The target is a DUF2622 domain-containing protein from an unclassified Janthinobacterium, possibly just one domain of it.

Target sequence: MAYFTTRVELHGASAADYTLLHEKMEAMGFTDTIVGDNGVRFKMSPGEYNFEGTATIEQVGLAAKAAATQTNRNWAVFVSEAVKRSWEGLQII

Starting nanobody, numbered sequentially along the chain like the target: QVKLQESGGGLVQPGGSLRLSCASSVPISRFIFMGWYRQAPGKQRELVAGIFLNGITEYADSVKGRFTISRDDAKNTVFLQMNSLTTEDTAVYYCNALGRSGRTFSFYWGQGTQVTVSS

This is the structural model for those sequences.
Amino acid sequence: MAYFTTRVELHGASAADYTLLHEKMEAMGFTDTIVGDNGVRFKMSPGEYNFEGTATIEQVGLAAKAAATQTNRNWAVFVSEAVKRSWEGLQII
Amino acid sequence: QVKLQESGGGLVQPGGSLRLSCASSVPISRFIFMGWYRQAPGKQRELVAGIFLNGITEYADSVKGRFTISRDDAKNTVFLQMNSLTTEDTAVYYCNALGRSGRTFSFYWGQGTQVTVSS
Repeated sequence: MAYFTTRVELHGASAADYTLLHEKMEAMGFTDTIVGDNGVRFKMSPGEYNFEGTATIEQVGLAAKAAATQTNRNWAVFVSEAVKRSWEGLQII
Repeated sequence: QVKLQESGGGLVQPGGSLRLSCASSVPISRFIFMGWYRQAPGKQRELVAGIFLNGITEYADSVKGRFTISRDDAKNTVFLQMNSLTTEDTAVYYCNALGRSGRTFSFYWGQGTQVTVSS
């Protein structure tokens, strides 16, 4: 089980483009939520995605690129494999 | 049970062309990404060209304008047309596919085909 945080930035993009990105990221197995140790679910920051599963960082990166390309915008993708993650100020869902 | 088989490699002179084929034992519509990687002696394997499920392509800077990736879903085959070859293109070329099952990703690799560019 590996944990990844992925940031996708769309350049010159509208809110509608980010809505489309979200749909495509979900189709690839990413979520825009993260669950804390106490079981509470939080919404991640805009453009940030969680992936938890059996994968390499290269596989996760290609999947995120596959989603981003479908927006037809210039993009940047940044993937981190995480040992631990910490957050504050995220919206509880 | 996914098998990828490359063909079309060989010896060619500088300035020449080759067309590589990668046949899949399953429909290629099942893959979110297919690509050609290459590995020269003493170097790490690198992506040369890729094609995503939506048809968008990606190329290494060193091959842009010379190589073209394409797919034929009816034949379950991905092609790499390689033009204006130089000795720097000499490598073993591997077909690769990325599939997804639930929250698991899998890479599938072919056995590789040798491309040698020499005068």

Every effect described rests on how a modelled interface is rated, so structures and outcomes alike are computed rather than measured.

Step 1 is R100->I + F107->K, both in CDR3. R100 hydrogen-bonds to the backbone of target A27, and F107 lies against target Q59 and L62. The pair is predicted to be harmful, and the starting design remains the template. The model cannot place the variant reliably. Isoleucine has no side-chain hydrogen-bond donor, and lysine brings a charge next to a leucine, so either could be responsible.

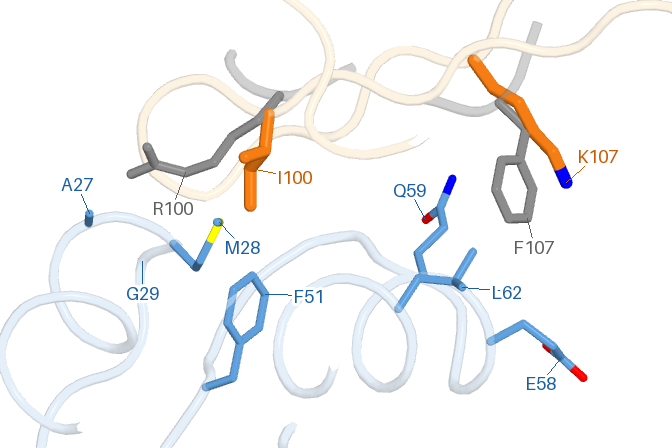
R100->I + F107->K near target A27, Q59 and L62, with old side chains gray, new ones orange and target residues blue. Throughout, dashed lines are the polar contacts of just the one model drawn; the discussion ignores those that don't recur across predictions.

Step 2 tries F52->Y + N54->M + F107->L. In CDR2, F52 rests on target K65 and A66, while N54 grazes target T69 and Q70. F107 covers target Q59 and L62. The result is a large predicted loss, with no dependable pose. Leucine may cover too little surface, or methionine may suit its polar neighbours poorly.

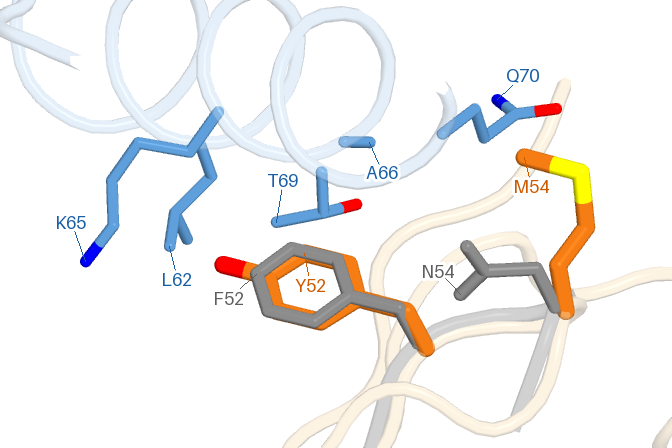
N54->M and F52->Y overlaid on the template's pose, near target K65, A66, T69 and Q70.

Step 3 makes I32->S + L98->I. I32, in CDR1, contacts target M28, and L98, in CDR3, contacts target L62. This variant comes out behind in the prediction, its placement uncertain. Serine gives up nonpolar surface and isoleucine branches closer to the backbone than leucine, so both could loosen the packing.

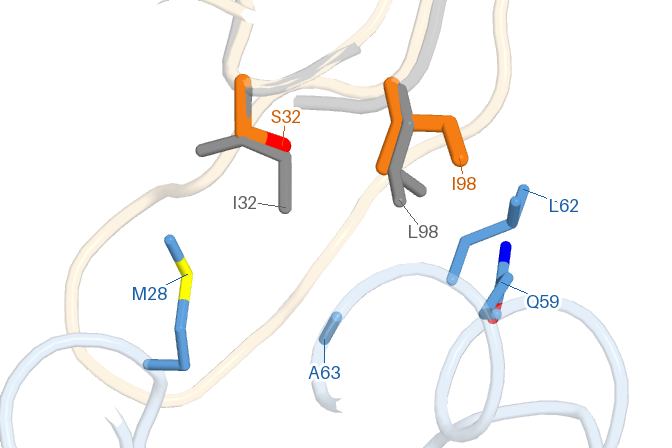
L98->I and I32->S overlaid on the template's pose, near target M28 and L62.

Step 4 is F105->L + S106->G in CDR3. F105 sits among target F51, Q59, V60 and A63, and S106 has no lasting contact. The variant is predicted to bind much more tightly and becomes the template. L105 trades target A63 for A55, and G106 brushes target Q59. The backbones of binder L105 and R103 now hydrogen-bond to that of target T54, which binder T104 also touches. A smaller side chain, a more flexible backbone or both probably let the loop settle against this strand.

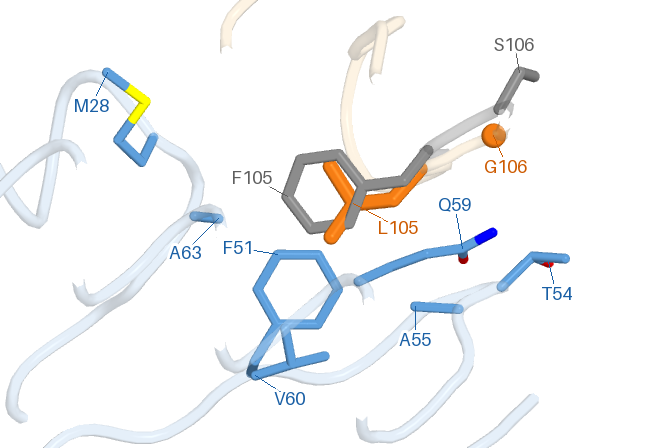
F105->L + S106->G beside target F51, T54, A55, Q59 and V60.

Step 5 introduces L98->Y + R103->Y. L98 now touches target Q59 and L62, and R103 makes its backbone bond to target T54. The replacements are predicted to weaken binding sharply, and no reliable complex emerges. A backbone bond need not depend on the side chain, so crowding by the ring at binder position 98 seems the likelier cause.

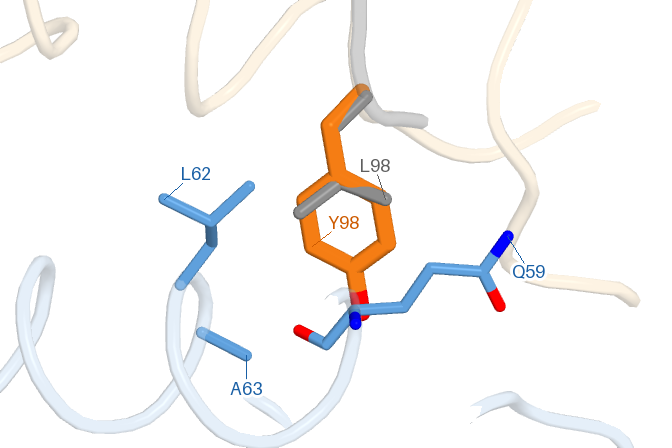
L98->Y overlaid on the template's pose, near target Q59, L62 and A63.

Step 6 combines E58->W + R100->V + L105->T. The binder's E58, in CDR2, forms a salt bridge with target K65. R100 bonds to the target A27 backbone and touches M28 and G29, while L105 occupies the patch around target F51 and V60. The combination is predicted to be very harmful and leaves the pose unresolved. It removes a charge pair, a hydrogen-bond donor and nonpolar bulk at once, any of which could matter.

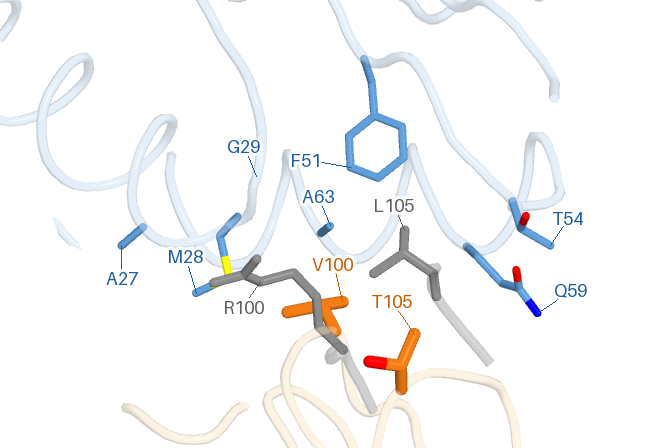
L105->T and R100->V overlaid on the template's pose, near target A27, M28, F51 and T54.

Step 7 is L98->P + T104->Y + L105->T. L98 meets target Q59 and L62, T104 meets target T54, and L105 reaches target F51 and V60. The variant falls far behind in the prediction, without a trustworthy pose. Proline may distort the base of CDR3, and threonine may fill the leucine's place poorly.

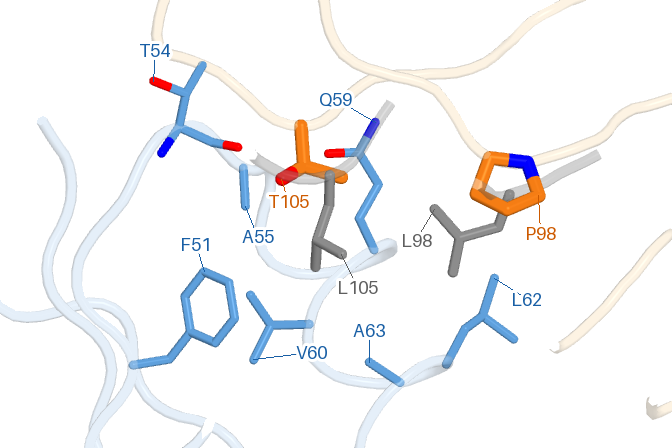
L105->T and L98->P overlaid on the template's pose, near target F51, V60 and L62.

Step 8 tests I32->Q + L98->S, at the contacts with target M28 and with target Q59 and L62, respectively. Binding is predicted to be much weaker, and the model finds no convincing arrangement. Both replacements turn nonpolar side chains polar, which plausibly leaves the target's methionine and leucine without suitable partners.

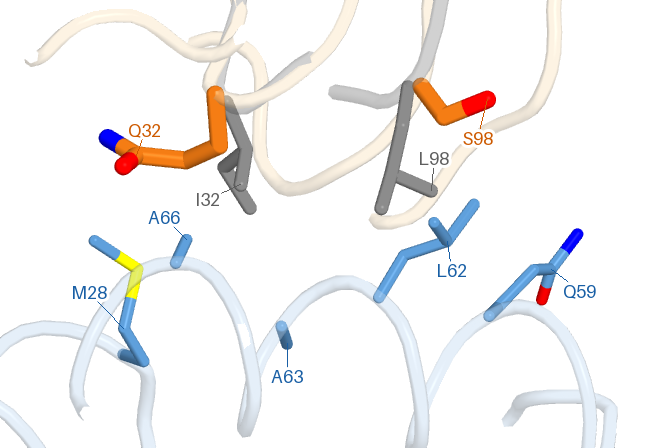
I32->Q + L98->S overlaid on the template's pose, near target M28, Q59 and L62.

Step 9 makes L53->I + N54->S in CDR2. L53 has no consistent contact, while N54 in the template hydrogen-bonds to target T69 and leans on Q70. The pair is predicted to be helpful and joins the template. I53 lightly touches target M28, A66 and Q70. S54 keeps both earlier contacts and also nestles against target T69. The shorter polar side chain may let the loop approach the helix, though the two replacements cannot be separated.

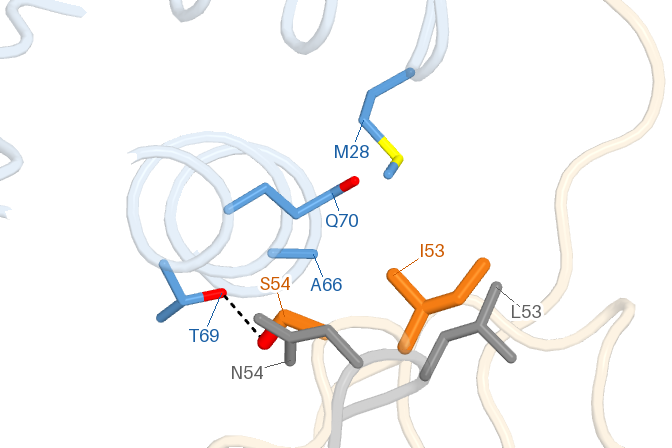
N54->S and L53->I beside target M28, A66, T69 and Q70.

Step 10 is F52->Y + I56->V + G106->T. F52 lies across target L62, K65 and A66, I56 touches target T69, and G106 skims target Q59. This gives a predicted gain, and all three are carried forward. Y52 keeps the ring's contacts and adds a hydrogen bond to target K65, while V56 and T106 touch what their predecessors did. That bond is the most evident explanation, which suggests the loss in step 2 came from the other replacements. Glycine also appears dispensable at binder position 106.

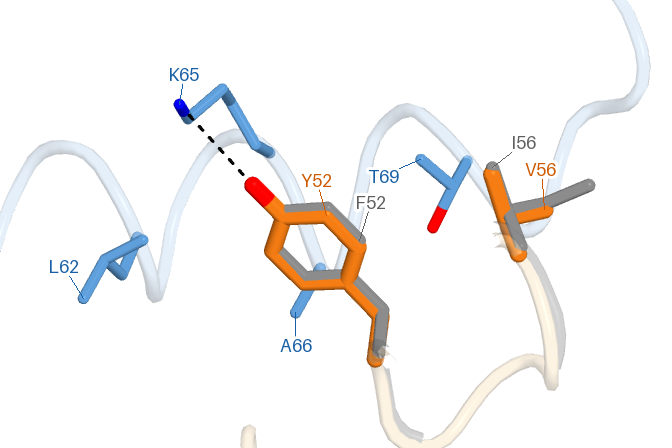
F52->Y and I56->V beside target L62, K65, A66 and T69.

Step 11 tries S29->T + I53->F + G99->S. Only I53 touches the target, lightly, at M28, A66 and Q70. The set is predicted to be harmless but no improvement, so the template stays. F53 presses more firmly on those three residues, and T29 and S99 make no stable contact. Binder Y52, R103 and L105 gain contacts with target T69, the E52 backbone and A63, respectively. Binder S54 loses target Q70 and R100 loses G29, so the changes may cancel.

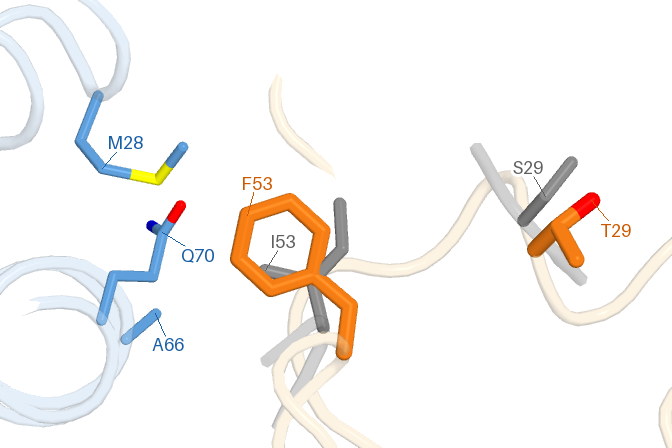
I53->F and S29->T, with target M28, A66 and Q70.

Step 12 pairs Y52->S + F107->L. Y52 covers target L62, K65 and A66 and bonds to K65, while F107 spans target E58, Q59 and L62. A large predicted loss follows, with no secure pose. Both rings flanking target L62 are gone, and smaller side chains probably cannot cover the same stretch of helix.

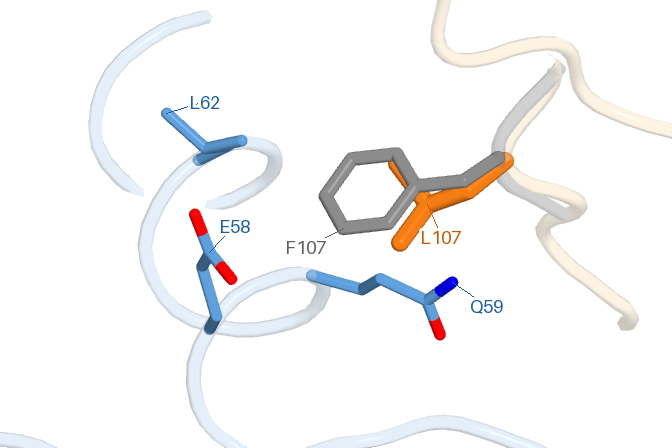
F107->L overlaid on the template's pose, near target E58, Q59 and L62.

Step 13 is F33->I + L105->T + T106->L. F33, in CDR1, rests on target L62, L105 sits by target F51 and V60, and T106 only brushes target Q59. These are predicted to weaken binding greatly, and the complex is left uncertain. Lost nonpolar contact at binder position 33 or 105 is a plausible cause. L105->T has now accompanied three large losses, though never alone.

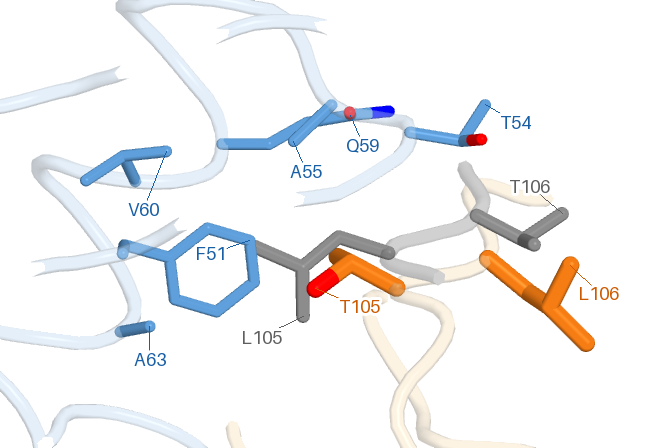
L105->T and T106->L overlaid on the template's pose, near target F51, Q59 and V60.

Step 14 makes F33->K + Y52->N. Both rings touch target L62, and Y52 also engages target K65 and A66. The variant comes out far behind in the prediction and cannot be positioned with confidence. Charged and polar groups probably make poor cover for the leucine, and the new lysine could also repel target K65.

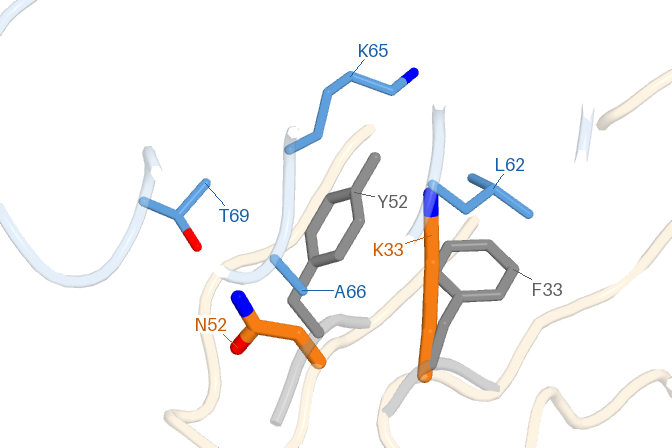
Y52->N and F33->K overlaid on the template's pose, near target L62, K65 and A66.

Step 15 is I53->V + R103->S. I53 grazes target M28, A66 and Q70, while R103 lies against target E52 and bonds backbone to backbone with T54. Predicted binding is essentially unchanged, and the template is kept. V53 makes the same light contacts, and S103 loses target E52 but retains the backbone bond. The main chain therefore seems to be what counts at binder position 103.

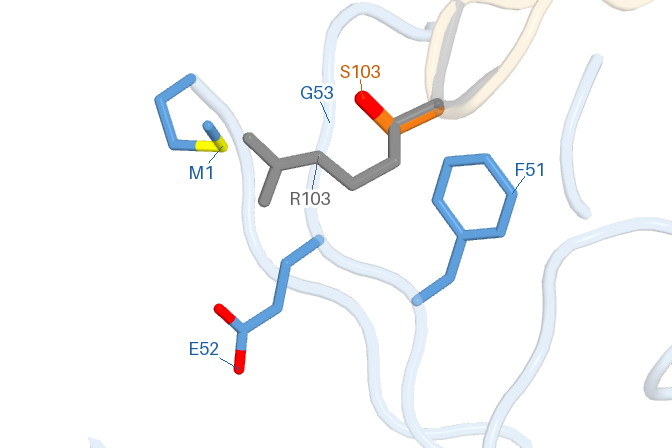
R103->S beside target F51, E52 and G53.

Step 16 tries Y52->F + L98->G. Y52 supplies its ring contacts and the bond to target K65, and L98 lies against target Q59 and L62. The pair is predicted to be very harmful, yielding no credible pose. Earlier templates held their pose with F52, so the gap left by glycine is probably the larger problem.

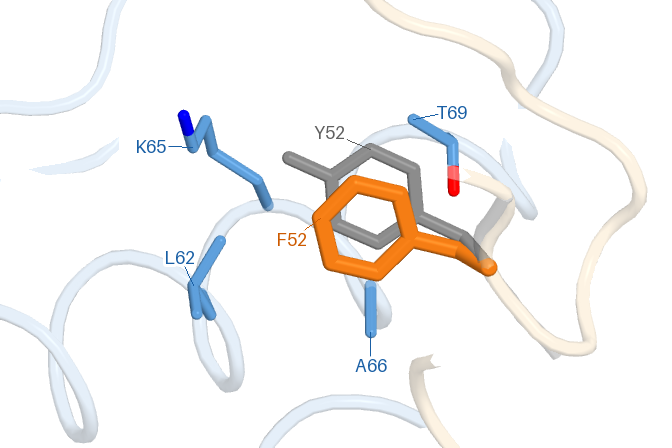
Y52->F overlaid on the template's pose, near target L62, K65 and A66.

The best design is the template from step 10, carrying F52->Y + L53->I + N54->S + I56->V + F105->L + S106->T. It is predicted to bind far more tightly than the start, with a confidently modelled interface.

Final sequence: QVKLQESGGGLVQPGGSLRLSCASSVPISRFIFMGWYRQAPGKQRELVAGIYISGVTEYADSVKGRFTISRDDAKNTVFLQMNSLTTEDTAVYYCNALGRSGRTLTFYWGQGTQVTVSS

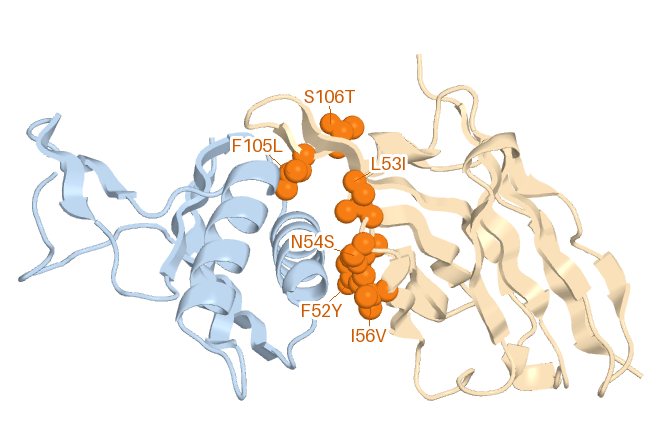
The final complex, with the target pale blue, the binder pale orange and side chains that differ from the start as orange spheres.

The predictions favor a binder that covers the target helix around L62 with nonpolar side chains: rings at binder positions 33, 52 and 107, and leucine at 98. Binder I32 extends this cover to target M28 and A63. In CDR3 they favor leucine at 105, against target F51, A55, Q59 and V60, with the backbone at 103 and 105 bonding to target T54.

Polar contacts surround this core. Target K65 pairs with binder E58 and Y52, target T69 with binder S54, the target A27 backbone with binder R100, and target E58 with the framework's Y37. Binder positions 29, 53, 99 and 106, and the side chain at 103, appear to allow some variation.

The predictions disfavor variants that replace L98, give up the rings around target L62, put polar residues at binder position 32 or 105, or remove R100. Every step changed several residues together, so these preferences are inferences from combinations.